Q: What is the target?

A: It is an aminoglycoside phosphotransferase domain-containing protein, and the sequence here may cover just one domain. Its partner is an 85-residue helical minibinder. All structures and binding effects discussed here come from computation and are not experimental findings.

Q: The target sequence is: MEFERESGWQLHPIGGETGQAYMGTRNEERLFLKRNSSPFLAALSLEGISPKLVWTKRTGNGDVLTAQEWCSGRTLHKEEMHMSNVLDIIRKVHYSQSLKRMLMRLGGKVLNPSDFYNDSLSDLATDLRTHPLIREAIIYLRENIPDETSNDDKVVCHGDISHKNLLLSNENHLYLVDWDSVIISDACYDMSQLMARYIHPDSWDEWLNTDYFLSGGFSKDKVYWYALLNILNDLKSNHKKQDYIRMNNELIKLNVTLKLIKT

The starting binder is: MSEEEIEELEIFILDILEERVREVFENIDDGDDPRDKVIDVAFDLWEEYYNENYGDNDDHSFDPEIFFEEMFKLANDIVDEFEDE

Folding the sequences together gives this model.
Amino acid sequence: MEFERESGWQLHPIGGETGQAYMGTRNEERLFLKRNSSPFLAALSLEGISPKLVWTKRTGNGDVLTAQEWCSGRTLHKEEMHMSNVLDIIRKVHYSQSLKRMLMRLGGKVLNPSDFYNDSLSDLATDLRTHPLIREAIIYLRENIPDETSNDDKVVCHGDISHKNLLLSNENHLYLVDWDSVIISDACYDMSQLMARYIHPDSWDEWLNTDYFLSGGFSKDKVYWYALLNILNDLKSNHKKQDYIRMNNELIKLNVTLKLIKT
Amino acid sequence: MSEEEIEELEIFILDILEERVREVFENIDDGDDPRDKVIDVAFDLWEEYYNENYGDNDDHSFDPEIFFEEMFKLANDIVDEFEDE
């Protein structure tokens, strides 16, 4: 990359798929670099949700590189996703009206429940579509689409709540990263994703009866609808990756979720 | 706009930004998130003054996306001053 010759930074691709993110090294310094990121990243950095913005530069080919502090630490373990600091950082995003206003002005996607339903079906493989449990889930999702959340009550949703996207620094600061899935929608989308991925189904009723969820207006029916949706989407993703072990685990969870809804 | 005129406008915008960010902390109510209000201040200022003056300009001596990030970096430095007490 021409930037490397001009700046003295060496760029090492991260993730291997997109070519959009790099570890930048110079001497003993490391930075996280992202090519052609949204200005929204600057606001996330200012909120302390993502690592601090260090610089932004336009390269000779017209691309924009945004550099953030390298997080010297680790991603969370799956077992840590129940901790209060995870809920706190997600809630910080959801409660920010300024992040929402900025994202809307930048052309962020606004999704309603029917949009999620249609998106889940749009490229669903034939063998998945004909599977009895998946058919049952699709029927439930179609027949029980929640009422649309008002635009005033919609929030910035991260859209990919994963332990791999939670970075814990050596100074114990928690960051939420990888905003490629960001949307404006019902907070239940993110919270159901957290619940479905990391909270054992036997504990879902207890988890939803905490003060946070009761005071936030999270109805059980709506959370379970979004949980089923998120499980289906994860199943689709794992099917596309040919990760049949994870796909089968998602099928088991789908069955458990359908049983819980019926009781 | 000449390079000198662009530089003068940028200094003006950064001075206004610093003043308005400091005002957020002077007028913050209990329960308000000052960082959230600072984001509004910086983005509104960028939209009103900078985007209108530079958004359609093909002058390669200046880059509105780079200046946007400089504004947010300055805002963050000021926020850090108040939080380092």

Where does it sit?

A: Its second and third helices lie against a site made of helices, strands and loops. The target offers nonpolar P39, A42, A43, L46 and M102, polar S96 and S98, acidic E47, and basic K52, R58, R101 and R105. This design is the first baseline.

Q: Predict the consequence of D44→Y for target engagement.

A: Probably much weaker engagement. Binder D44, in helix 2, forms a salt bridge with target R101, and with tyrosine there the variant has no reliable pose. Losing the negative charge, adding a bulky ring, or both could be responsible.

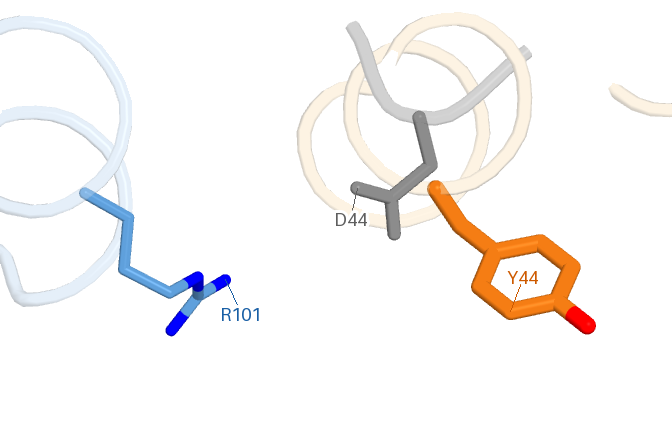
D44→Y is shown beside target R101, with the old side chain gray, the new one orange and target residues blue. Only one of the repeated predictions is pictured each time, with dashes for its possible hydrogen bonds; the text counts only contacts that most of the models share.

Q: If we make F43→I, do we lose affinity?

A: Yes, predicted affinity falls. Binder F43, in helix 2, rests against target M102 and R105. Isoleucine keeps M102 and touches R101 but no longer reaches R105. Amid other shifts, binder D36 loses its hydrogen bond to target S96, and binder E65 its salt bridge to target R58. A broad ring seems to cover these long side chains better than a short, branched group.

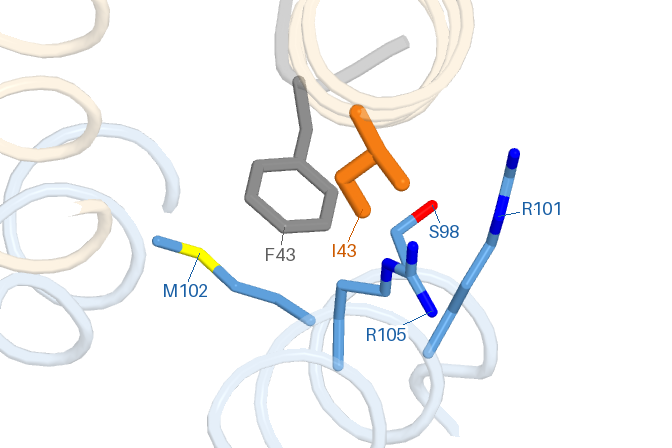
F43→I is shown with target S98, R101, M102 and R105.

Q: Would the I66→E variant bind the target better or worse than the baseline?

A: Worse, by prediction. Binder I66, in helix 3, lies on target strand residues T56 and K57. Glutamate gives up that packing for a salt bridge to target R58, while binder E65 loses its own bridge to that arginine. The mutation apparently just swaps R58's partner, at the price of nonpolar contact.

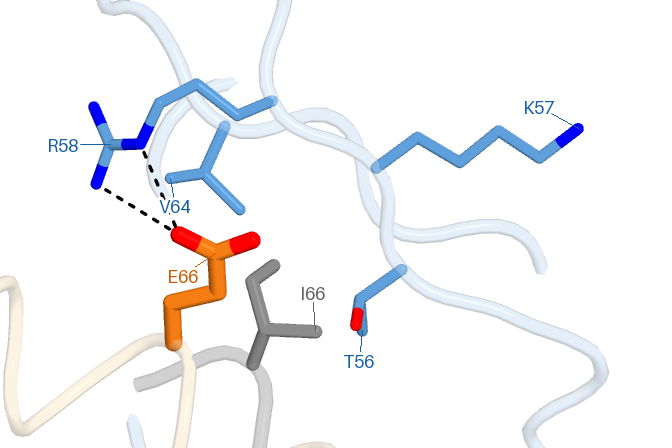
I66→E is shown with target T56, K57, R58 and V64.

Q: Does the D36→E variant retain less affinity than the baseline?

A: No, it is predicted to hold more, and it becomes the baseline. Binder D36, in helix 2, hydrogen bonds to target S96 and S98. Glutamate keeps those bonds and adds one to the backbone of target Q97, though it too sits near the like charge of target E47. The extra methylene plausibly lets the carboxylate reach more backbone NH groups at the start of this target helix.

Elsewhere, binder E69 gains a hydrogen bond to target S37, and binder F72 reaches target M102. Binder I66 slips off target T56, and binder D77 loses its salt bridge to target K52.

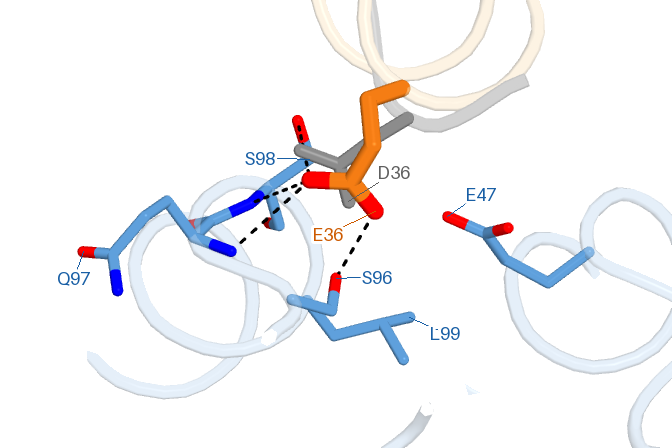
D36→E is shown with target E47, S96, Q97, S98 and L99.

Q: State how P34→L alters the interaction between binder and target.

A: The modelled interaction is diminished, so the baseline stays. Neither residue at this helix 2 position makes lasting contact with the target, and the contacts gained elsewhere don't explain the drop. Proline often suits the start of a helix and may help position binder R35 and E36.

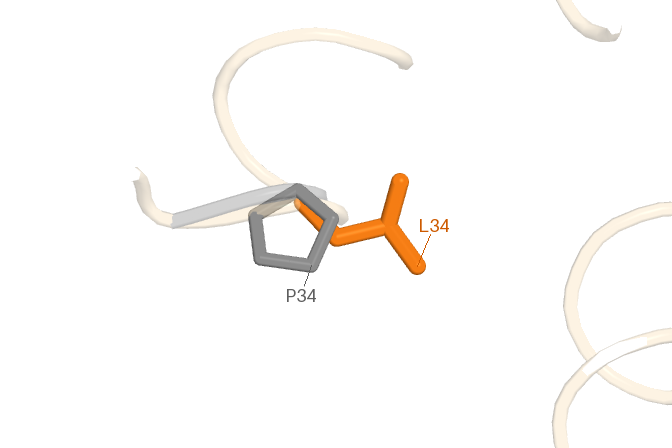
P34→L is shown, with no target residue near enough to draw.

Q: In which direction does R35→Y push binding?

A: Sharply downward, in the prediction. Binder R35, in helix 2, hydrogen bonds to the backbone of target L46 and lies against target E47. Tyrosine only packs against L46. It loses the hydrogen bond and removes a positive charge from a spot where binder D33 and E36 approach the acidic target E47, which may make that crowding of negative charge more costly.

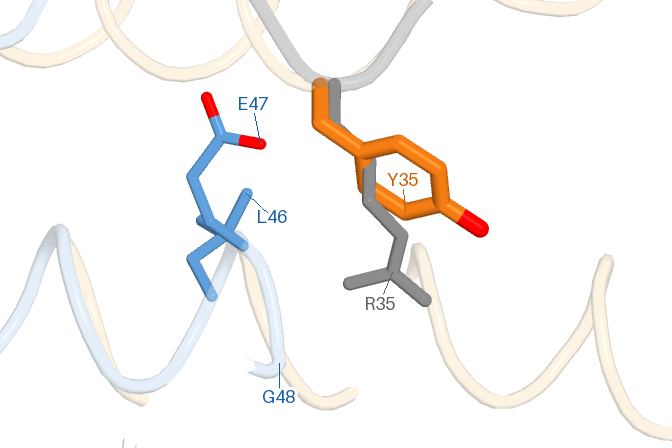
R35→Y is shown with target L46, E47 and G48.

Q: What is the likely consequence of D44→W for engagement?

A: Far weaker predicted engagement. Tryptophan cannot reproduce the salt bridge from binder D44 to target R101, and no dependable pose emerges. Aromatic rings can stack on arginine, but neither ring tried here appears to replace the acid. Both mutations change size and charge together, so those effects remain entangled.

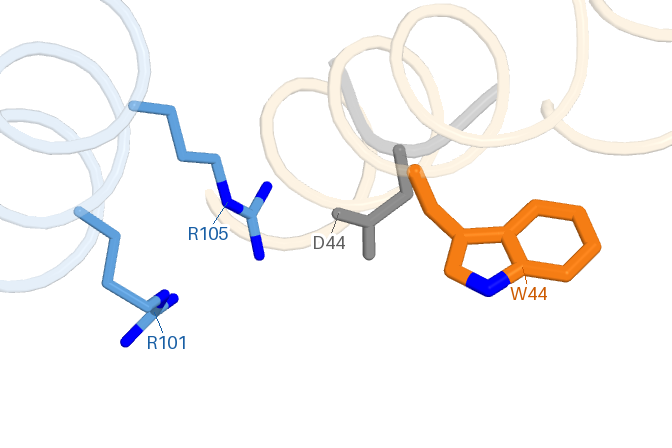
D44→W is shown with target R101 and R105.

Q: Does D63→Q cost us affinity?

A: Yes, affinity is expected to fall. Binder D63, in the loop before helix 3, forms a salt bridge with target R58. Glutamine only grazes target R58 and G62. A neutral amide is probably a poorer partner for the arginine than a carboxylate.

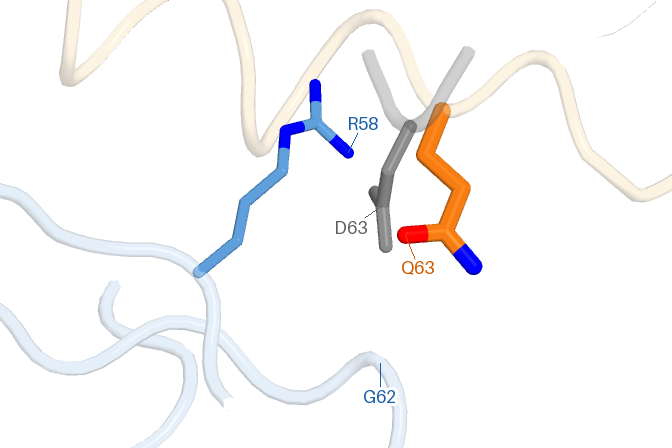
D63→Q is shown with target R58 and G62, with the old binder superimposed on the variant's pose.

Q: Would F68→K bind better or worse than the baseline?

A: Much worse, according to the prediction. In the baseline, binder F68 in helix 3 sits against target P39 and A42. Lysine finds no stable contact, and the binder adopts a different pose. A charged, flexible chain suits that nonpolar surface poorly, suggesting that the ring helps set the binder's orientation.

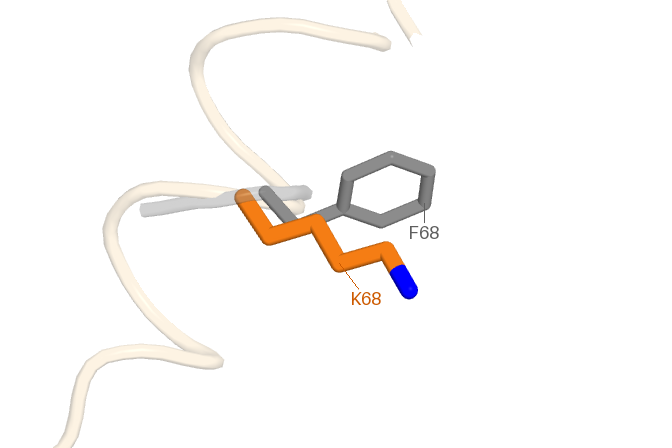
F68→K is shown with the old binder superimposed on the variant's pose and no target residue near enough to draw.

Q: Does the E69→A variant retain less affinity than the baseline?

A: No, its computed affinity is higher, and the mutation is carried forward with D36→E. Binder E69, in helix 3, hydrogen bonds to target S37 and presses against target L53 and T56. Alanine keeps only T56, but binder I66 regains T56 and binder D77 recovers its salt bridge to target K52. A small, helix-favoring residue may let this helix settle better while avoiding the cost of partly burying a charge.

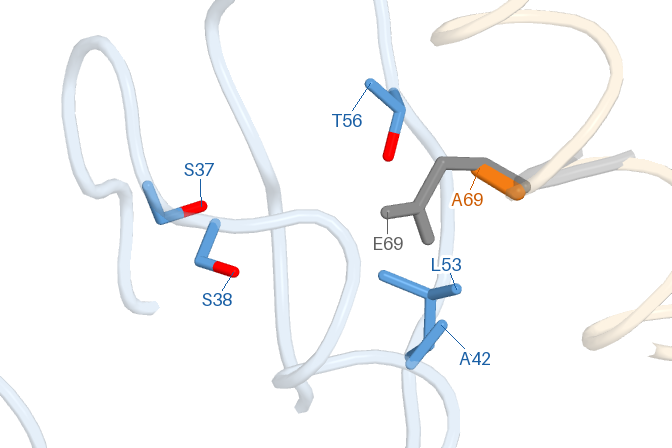
E69→A is shown with target S37, S38, A42, L53 and T56.

Q: How does I39→T alter the interaction?

A: It is predicted to weaken it. Binder I39, in helix 2, nestles among target A43, L46, E47 and S98. Threonine keeps E47 and S98 and touches M102, but loses A43 and L46. Binder E36 also loses its hydrogen bond to target S96. The smaller, more polar side chain probably underfills this hydrophobic spot.

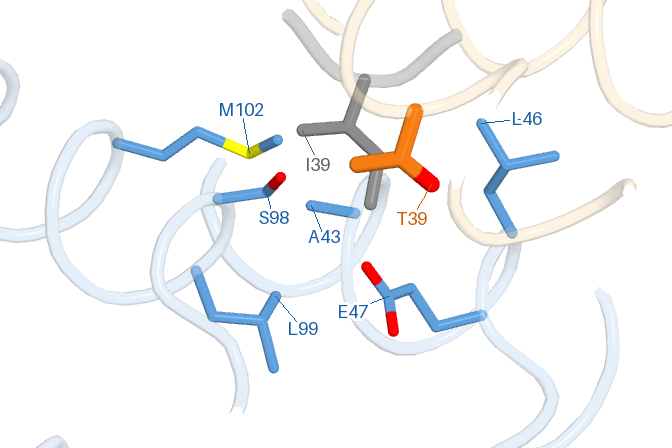
I39→T is shown with target A43, L46, E47, S98, L99 and M102.

Q: Which way does R35→W push binding?

A: Steeply downward, as modelled. The contacts of binder R35 with the target's L46 backbone and E47 give way to a complex that cannot be placed with confidence. Together with tyrosine, this suggests that the position needs arginine's charge, its flexible reach to the backbone, or both.

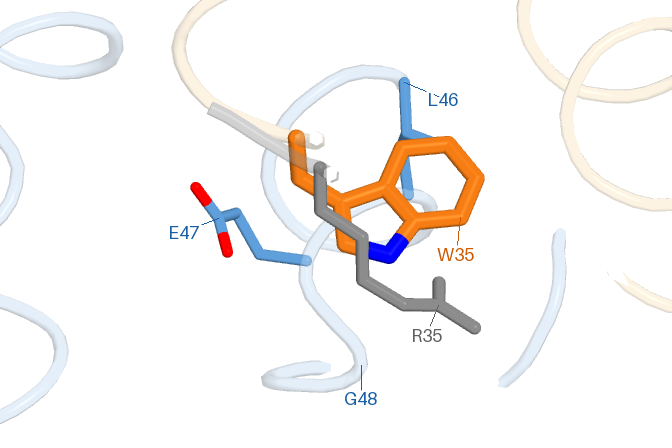
R35→W is shown with target L46, E47 and G48, with the variant superimposed on the earlier design's pose.

Q: Predict the consequence of E70→D for engagement.

A: Probably weaker engagement. Neither acid at this helix 3 position touches the target consistently, and the one new contact, binder N76 against target K52, doesn't account for the decline. Aspartate's lower helix propensity is a possible cause.

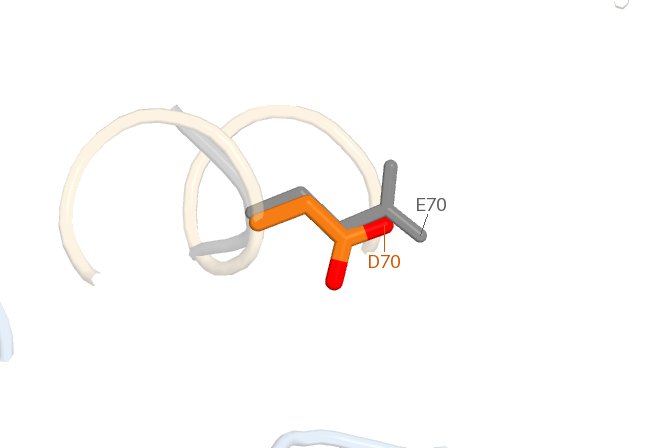
E70→D is shown, with no target residue close enough to draw.

Q: If we make I6→V, do we lose affinity?

A: No, predicted affinity is about the same, and the baseline is unchanged. Binder position 6 lies in helix 1 and has no persistent target contact with either residue, so trimming one carbon seems to matter little.

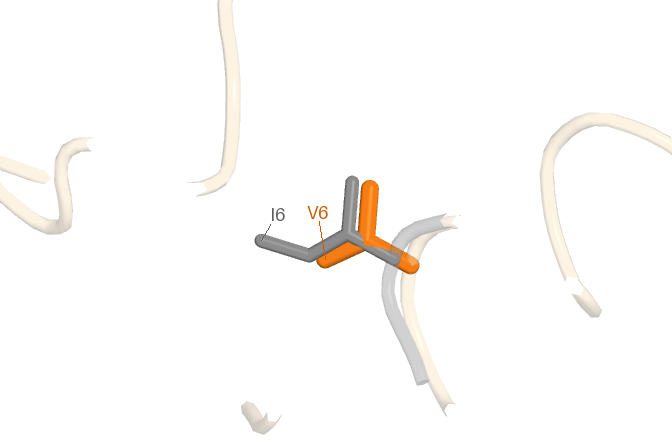
I6→V is shown, with no target residue in drawing range.

Q: Which design comes out best overall?

A: D36→E/E69→A, which is predicted to bind far better than the starting design and has a confidently modelled interface.

Its sequence is: MSEEEIEELEIFILDILEERVREVFENIDDGDDPREKVIDVAFDLWEEYYNENYGDNDDHSFDPEIFFAEMFKLANDIVDEFEDE

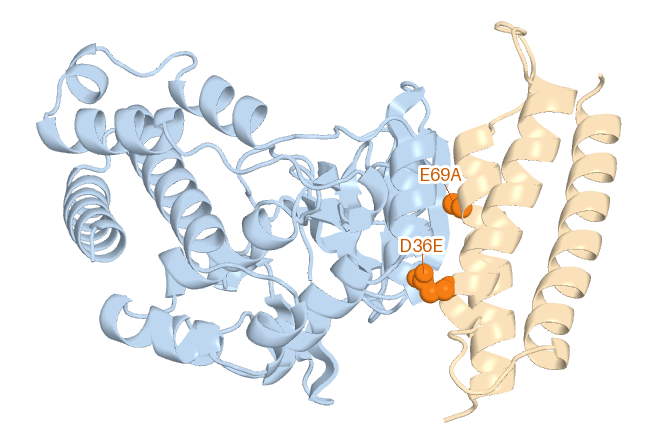
The final complex is shown with the target pale blue, the binder pale orange and the side chains at E36 and A69 as orange spheres.

Q: What does this target want from a binder?

A: The predictions favor a nonpolar center with well-placed charges around it. Binder I39, F43, I66 and F68 need substantial hydrophobic side chains to cover the target's helical face and adjoining strand. Binder F72 also covers target A42, A43, L46 and M102, though no variant tests it.

Around that center, the predictions favor binder R35 at the target's L46 backbone, glutamate at binder 36 reaching target S96 through S98, and binder acids D44 and D63 facing target R101 and R58. Binder D77 and D80 pair with target K52, also untested. At binder 69, small alanine is preferred to glutamate.

The changes to avoid are aromatics at binder 35 or 44, a neutral amide at 63, and smaller or charged replacements for those hydrophobic anchors. Even residues off the interface deserve care, since changing binder P34 or E70 lowers predicted binding.